# Changing a nanobody against a HigA family antidote protein

The surface this nanobody covers on its target, a HigA family addiction module antidote protein from the Terrabacteria group, spans several helices and their connecting loops. The helices present phenylalanines, a methionine and some charged side chains, while the loops offer backbone groups for hydrogen bonds. Every structure and outcome here is computed, and none is measured.

Target sequence: MSTERRLSPIHPGKILNEEFLVPMQVSQYRLAKEMGVDATRIHSIVKGKRAITAETALLLGRFFGNSPGFWMGLQSQYDLEVAQDRLSESYPIGTETDRSGWVQAG

Starting nanobody: QVQLQESGGGLVQAGGSLRLSCAASGSISSDNIMGWYRQAPGKEREFVAAITSRGITNYADSVKGRFTISRDNAKNTVYLQMNSLKPEDTAVYYCAVFDVSTRLRTYWGQGTQVTVSS

A model of the two together, with the target as the first chain:
Amino acid sequence: MSTERRLSPIHPGKILNEEFLVPMQVSQYRLAKEMGVDATRIHSIVKGKRAITAETALLLGRFFGNSPGFWMGLQSQYDLEVAQDRLSESYPIGTETDRSGWVQAG
Amino acid sequence: QVQLQESGGGLVQAGGSLRLSCAASGSISSDNIMGWYRQAPGKEREFVAAITSRGITNYADSVKGRFTISRDNAKNTVYLQMNSLKPEDTAVYYCAVFDVSTRLRTYWGQGTQVTVSS
């Protein structure tokens, strides 16, 4: 792995945990209870093992007071970044072209 | 830029009350969570209370039933009504605003001192 791509895609569960649950001291259990879902769903999302679906985004928006589109946007961006990394590994530009096969980070 | 200004701190006897205010100014999304945190000398900053733009609240166990958080969305102002104050509540109280319309934007106030004498 190149050190220039140390910024792994950020799963929306990391955002949920670090920017919402931890600062507000809301446990995963309480969030799940208020959302009416199993605690394992919240745990899997926080661990980055489960995607945020539209239903989950609606419930998160109801609880936190932000747009469901915020949560769906985080998921969409994550999916794009994962796919970009996979495509970069499958279709390298190599020495036949410039080594900047993907847009260079500043 | 978002700026936060706390007010309402001071010296109070145990059993007394104080009301803290924090006004947020600048470009703030209406999608925000406002909260109060405190830090006593020699201790880490700890959560006190938070409130969403829709009025959903959460409190630290140590303040439940004594403190009430509220907000005025039109003024981007959060309040903390602190009743039945104890010497253990002595700390610098910080206002925080979490812009939940975008990621990784948290704003902190400068803090206001609350001192509860025994």

Numbering is sequential along each chain and follows no antibody scheme. Each variant is made from, and compared with, the parent, meaning the best design so far.

## N58H/V100I

Q: Binder N58 in CDR2 hydrogen-bonds to target R30 and the backbone of M24 and Q25, and touches V26. Binder V100 in CDR3 rests against target F20 and N66, with a backbone hydrogen bond to N66. What happens with histidine at 58 and isoleucine at 100?

A: Predicted affinity decreases sharply, and the starting design remains the parent. No reliable pose emerges, and the two effects cannot be separated.

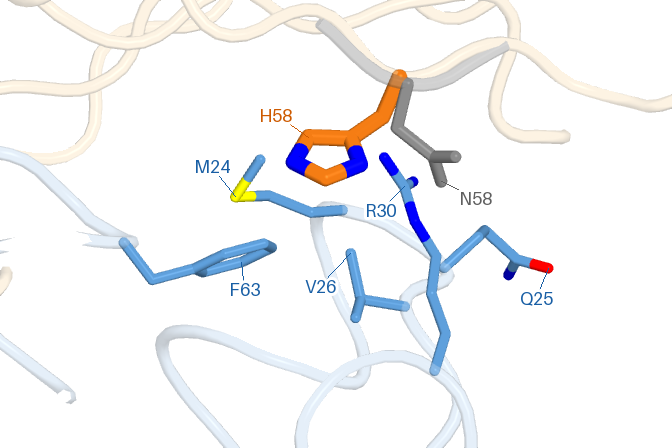
N58H overlaid on the parent's pose near target M24, Q25, V26, R30 and F63, with the old side chain gray, the new one orange and target residues blue. Dashes in these pictures mark polar contacts in a single prediction; the text goes by what most predictions agree on, which may be fewer bonds.

## I33T/L104G

Q: Binder I33 in CDR1 touches target M24, and binder L104 in CDR3 lies against target E19. How do threonine and glycine fare in their places?

A: There is a large decrease in predicted affinity, with no dependable pose. Both changes remove nonpolar surface, so either might weaken packing.

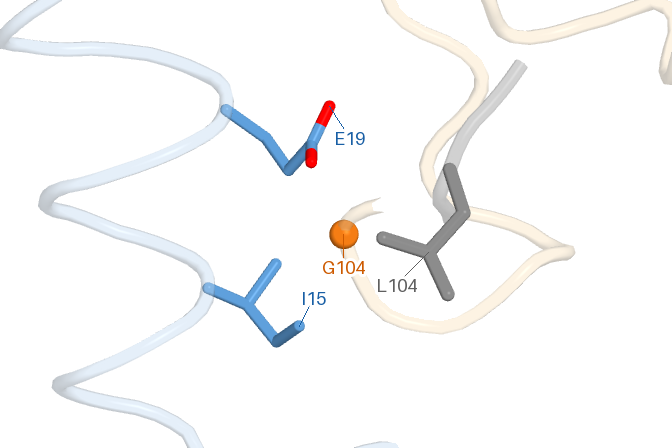
L104G with target I15 and E19.

## S101I

Q: Binder S101 in CDR3 only grazes target F70. What does a branched, nonpolar isoleucine do here?

A: Predicted affinity decreases. The variant's placement is uncertain, and serine's marginal contact does not explain the loss.

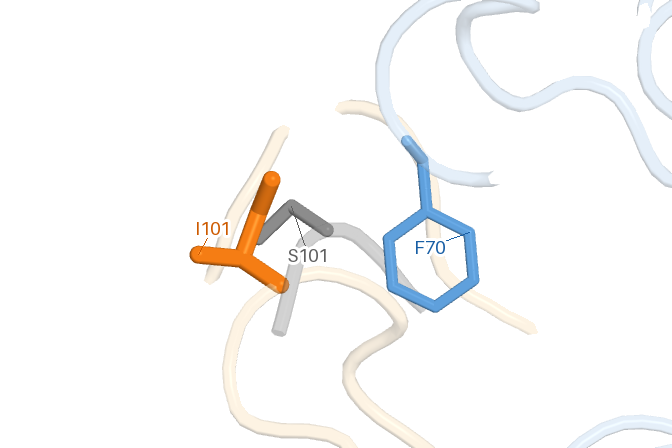
S101I overlaid on the parent's pose, with target F70.

## V100N

Q: Binder V100 sits against target F20 and N66. What follows when it becomes a polar asparagine?

A: The change decreases predicted affinity. New contacts cannot be assigned, but a flat amide may fit against F20 less well than valine's compact branch.

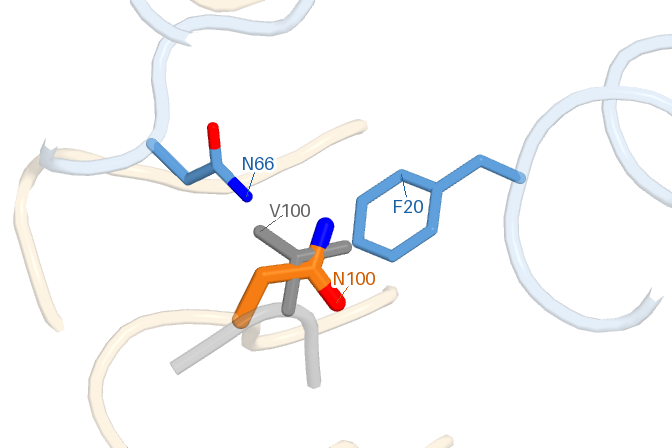
V100N with target F20 and N66.

## V100L

Q: Leucine is nonpolar like valine but reaches one carbon further. How does it fare at binder position 100, beside target F20 and N66?

A: Predicted affinity decreases steeply, and the pose is unresolved. Hydrophobicity alone appears insufficient here, so length and branching probably matter.

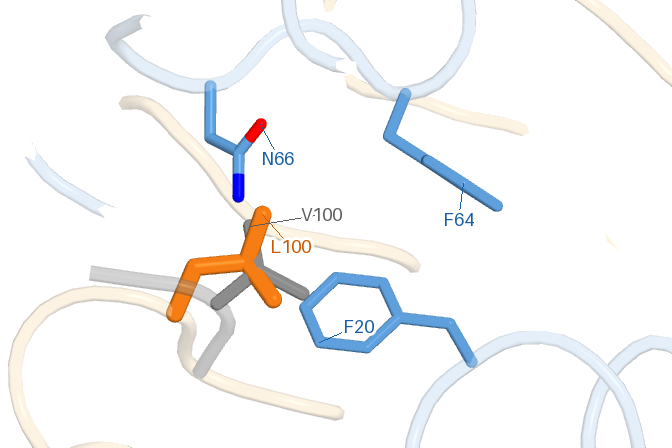
V100L overlaid on the parent's pose, with target F20, F64 and N66.

## V100W

Q: What if binder V100, which contacts target F20 and N66, becomes an aromatic tryptophan?

A: A large decrease in predicted affinity follows. No trustworthy pose is available, though the double ring plausibly needs more room than this spot offers.

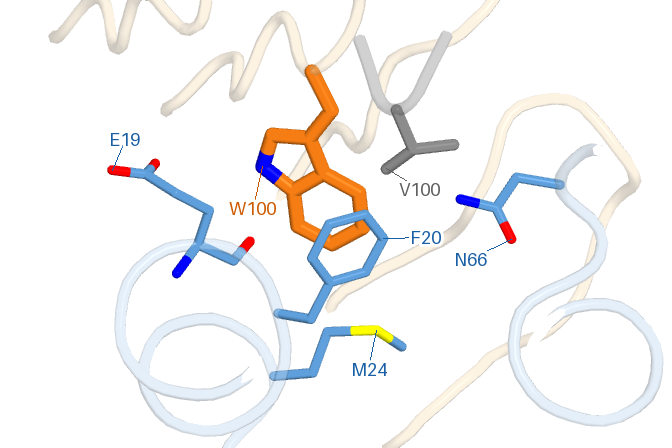
V100W with target E19, F20, M24 and N66.

## S101Y

Q: Binder S101 lies just within reach of target F70. What is the effect of a tyrosine, which carries its hydroxyl on a ring?

A: Predicted affinity decreases greatly. The nanobody cannot be placed with confidence, leaving the cause open.

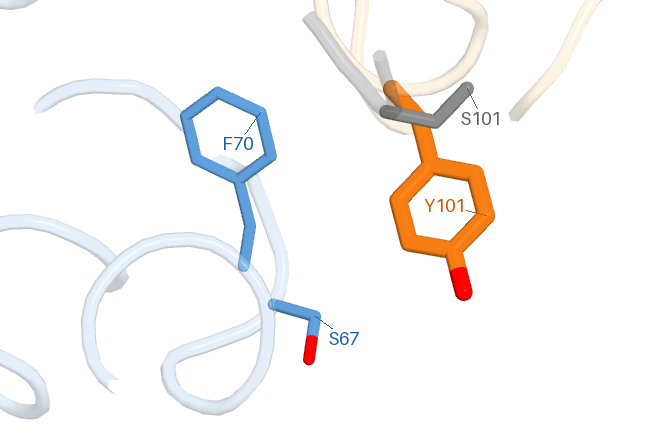
S101Y with target S67 and F70.

## I56M

Q: Binder I56 in CDR2 leans on target F63. How does an unbranched methionine compare?

A: It strongly decreases predicted affinity and yields no reliable pose. The stiffer, branched isoleucine may match the surface of F63 more closely.

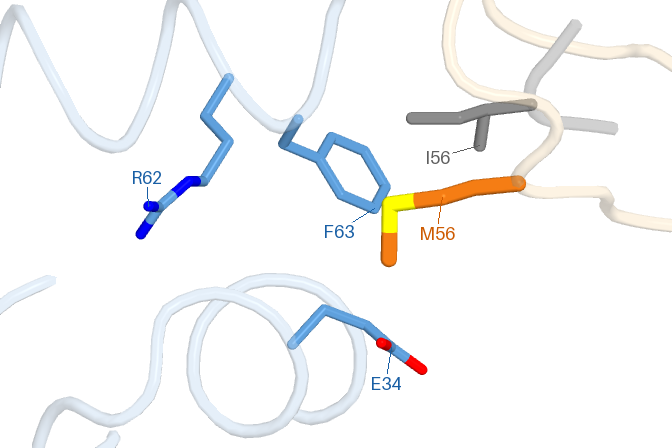
I56M with target E34, R62 and F63.

## N58Y

Q: Binder N58 hydrogen-bonds to target M24, Q25 and R30. What happens when tyrosine takes its place?

A: Predicted affinity decreases sharply. The new contacts are unknown, but a long aromatic side chain probably cannot reproduce the bonds of a short amide that both donates and accepts.

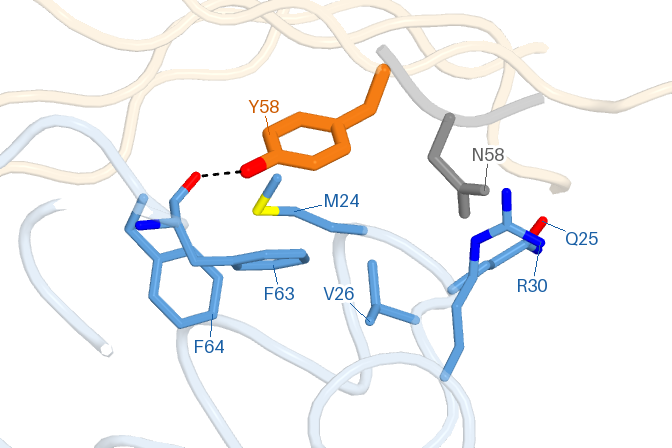
N58Y with target M24, Q25, V26, R30, F63 and F64.

## I33P/I56R

Q: Binder I33 and I56 touch target M24 and F63, respectively. What comes of proline at 33 and arginine at 56?

A: The pair greatly decreases predicted affinity, with no settled pose. Proline may distort CDR1, and arginine brings charge to a nonpolar contact; either could be responsible.

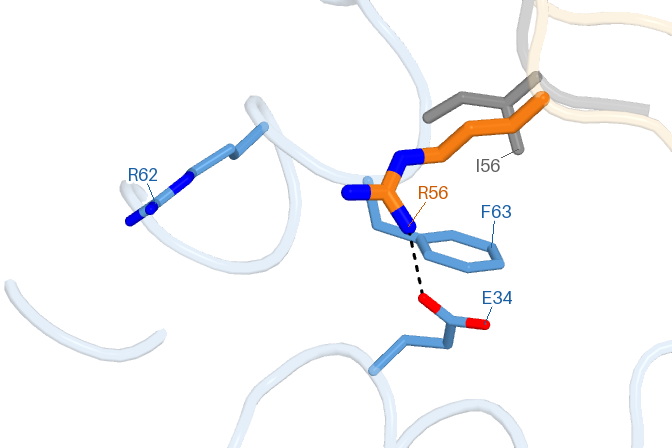
I56R with target E34, R62 and F63.

## S53N

Q: Binder S53 in CDR2 hydrogen-bonds to the backbone of target G65, in a loop. What does the longer asparagine do?

A: Predicted affinity increases greatly, and this variant becomes the parent. N53 keeps the hydrogen bond and also packs against G65. Glycine leaves its backbone accessible, which likely lets the amide settle closely against it.

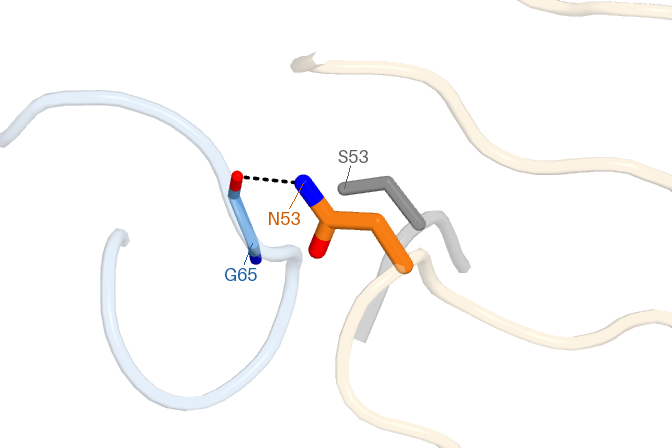
S53N with target G65.

## T52L/N58M

Q: In CDR2, binder T52 touches target F64, while binder N58 bonds to target M24, Q25 and R30. How do nonpolar leucine and methionine fare there?

A: Against the S53N parent, predicted affinity decreases steeply, and the pose is uncertain. Methionine's lack of an amide is a plausible cause, although leucine may contribute.

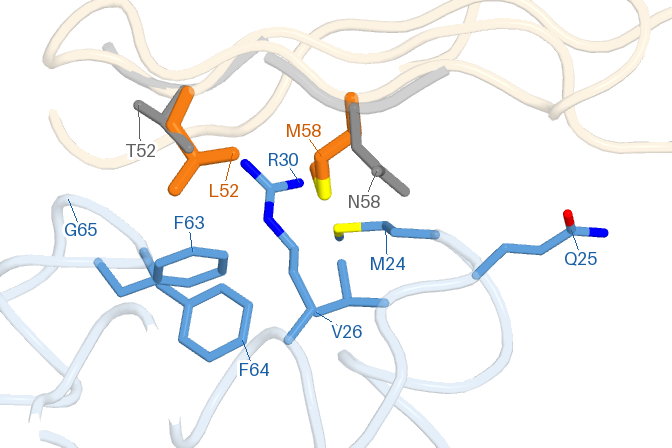
T52L/N58M overlaid on the parent's pose, with target M24, Q25, V26, R30, F63, F64 and G65.

## N58S

Q: Serine is polar like asparagine, but shorter. What results when it replaces binder N58, the partner of target M24, Q25, V26 and R30?

A: The result is a large decrease in predicted affinity, without a dependable pose. A single hydroxyl probably cannot span the groups that the amide links.

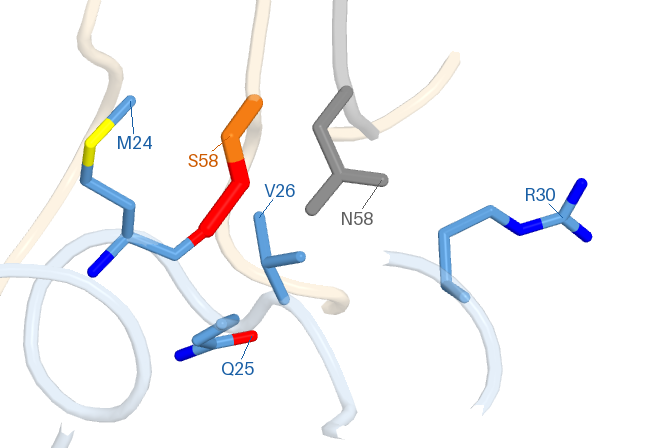
N58S with target M24, Q25, V26 and R30.

## V100F

Q: Binder V100 packs against target F20 and N66, and its backbone bonds to N66. What does phenylalanine do here?

A: Predicted affinity decreases sharply. F100 touches target F20 and F70 but loses both interactions with N66. Elsewhere, binder I33 and A50 gain packing against target F20 and M24, while binder Y37 and F98 lose theirs against target P23 and M24. The ring seems to shift the interface, at a cost the added contacts do not repay.

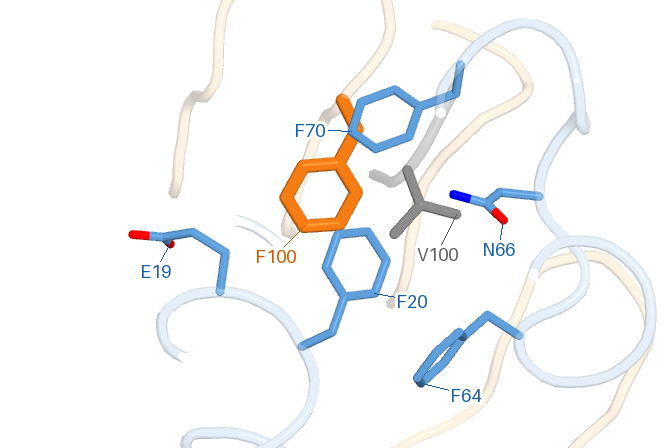
V100F with target E19, F20, F64, N66 and F70.

## F98K/V100T

Q: In the current parent, binder F98 in CDR3 touches target M24, and binder V100 meets target F20 and N66. What happens with lysine at 98 and threonine at 100?

A: Together they bring a large increase in predicted affinity, and both join S53N in the parent. K98 packs against target E19, forms a salt bridge with it and hydrogen-bonds to its backbone. T100, shaped much like valine, preserves the F20 and N66 interactions. Binder I33, A50 and L104 gain contacts with target F20, M24 and F70, respectively, while binder Y37 loses its packing against target P23. The new charge pair is a likely contributor, but neither change is tested alone.

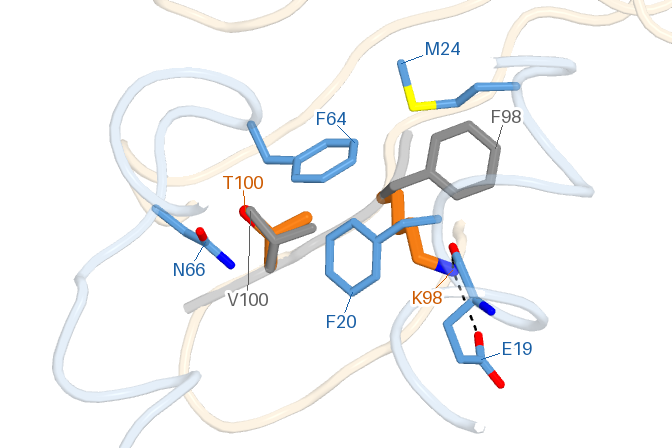
F98K/V100T with target E19, F20, M24, F64 and N66.

## R54D/I56F

Q: Binder R54 in CDR2 rests on target G65, and binder I56 on target F63. What follows from aspartate at 54 and phenylalanine at 56?

A: Predicted affinity decreases. D54 only brushes target R62 and G65, whereas F56 contacts target R30, E34 and F63. Lost packing at G65 or an awkward fit of the ring could account for the result.

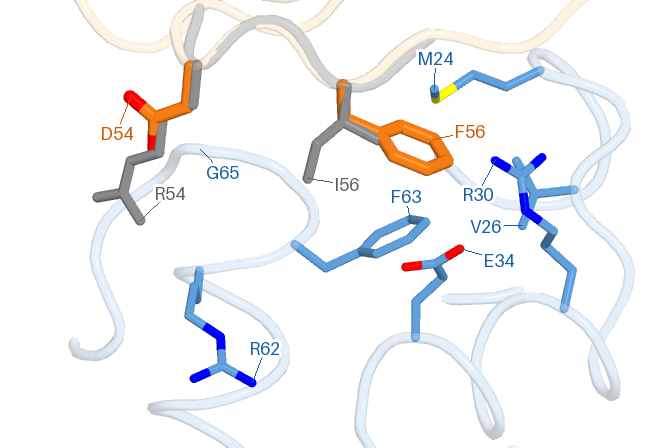
R54D/I56F with target M24, V26, R30, E34, R62, F63 and G65.

## N58G

Q: Binder N58 bonds to target M24, Q25 and R30 and touches V26. How does a flexible glycine compare?

A: It greatly decreases predicted affinity. G58 makes only faint contact with M24 and R30, and the hydrogen bonds disappear. Binder F47 and T52 pick up target P23 and M24, but binder K98 loses its packing against target E19 and its bond to that residue's backbone. This suggests that N58 helps position the whole nanobody.

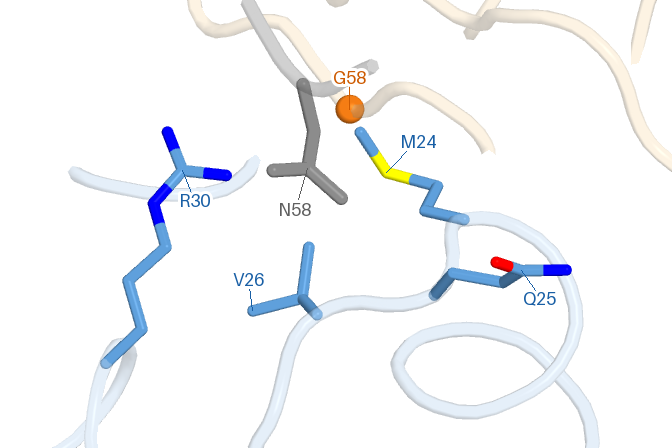
N58G with target M24, Q25, V26 and R30.

## S101H

Q: Binder S101 still makes only glancing contact with target F70. What is the effect of histidine?

A: Predicted affinity stays about the same, and the parent keeps serine. H101 likewise scarcely reaches F70, so it seems to add little. The contacts do not explain why histidine is tolerated when isoleucine and tyrosine, in an earlier parent, are not.

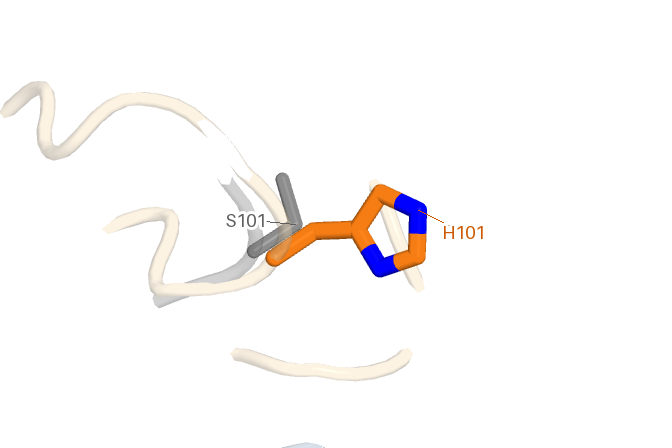
S101H, with no target residue near enough to be drawn.

## T57V

Q: Binder T57 in CDR2 hydrogen-bonds through its backbone to target R30. What happens when valine swaps its hydroxyl for a methyl group?

A: Predicted affinity is essentially unchanged, so threonine stays. V57 makes the same bond, presumably because a similarly shaped side chain leaves the backbone in place.

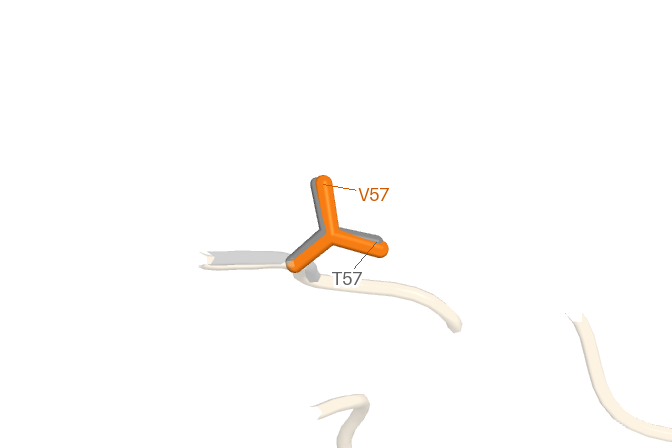
T57V, with no target residue drawn.

## The final design: S53N/F98K/V100T

The best design overall carries S53N/F98K/V100T. Its predicted affinity is far above that of the starting nanobody, and its interface is modelled with confidence.

Final sequence: QVQLQESGGGLVQAGGSLRLSCAASGSISSDNIMGWYRQAPGKEREFVAAITNRGITNYADSVKGRFTISRDNAKNTVYLQMNSLKPEDTAVYYCAVKDTSTRLRTYWGQGTQVTVSS

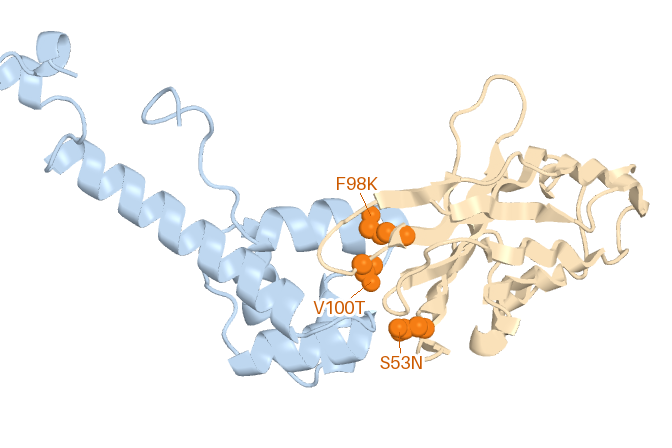
The whole final complex, with the target pale blue, the binder pale orange and side chains that differ from the start as orange spheres.

## What this target wants from a binder

The predictions favor well-fitted polar groups around a nonpolar patch. In CDR2, they favor asparagine at 58, linking target R30 with the backbone of M24 and Q25, and asparagine at 53, against target G65. In CDR3, they favor lysine at 98 facing target E19, together with a small, branched threonine at 100 beside target F20 and N66.

Nonpolar packing supports these bonds in the modelled complex. Binder I33, F47 and A50 cover target M24, binder I56 and T52 meet target F63 and F64, and binder L104 lies against target E19, F20 and F70.

The predictions argue against replacing binder N58, putting anything longer than valine or threonine at 100, or placing isoleucine or tyrosine at 101. They also favor keeping isoleucine at 56. Binder I33, T52, R54 and L104 look worth retaining too, although that evidence comes only from paired changes.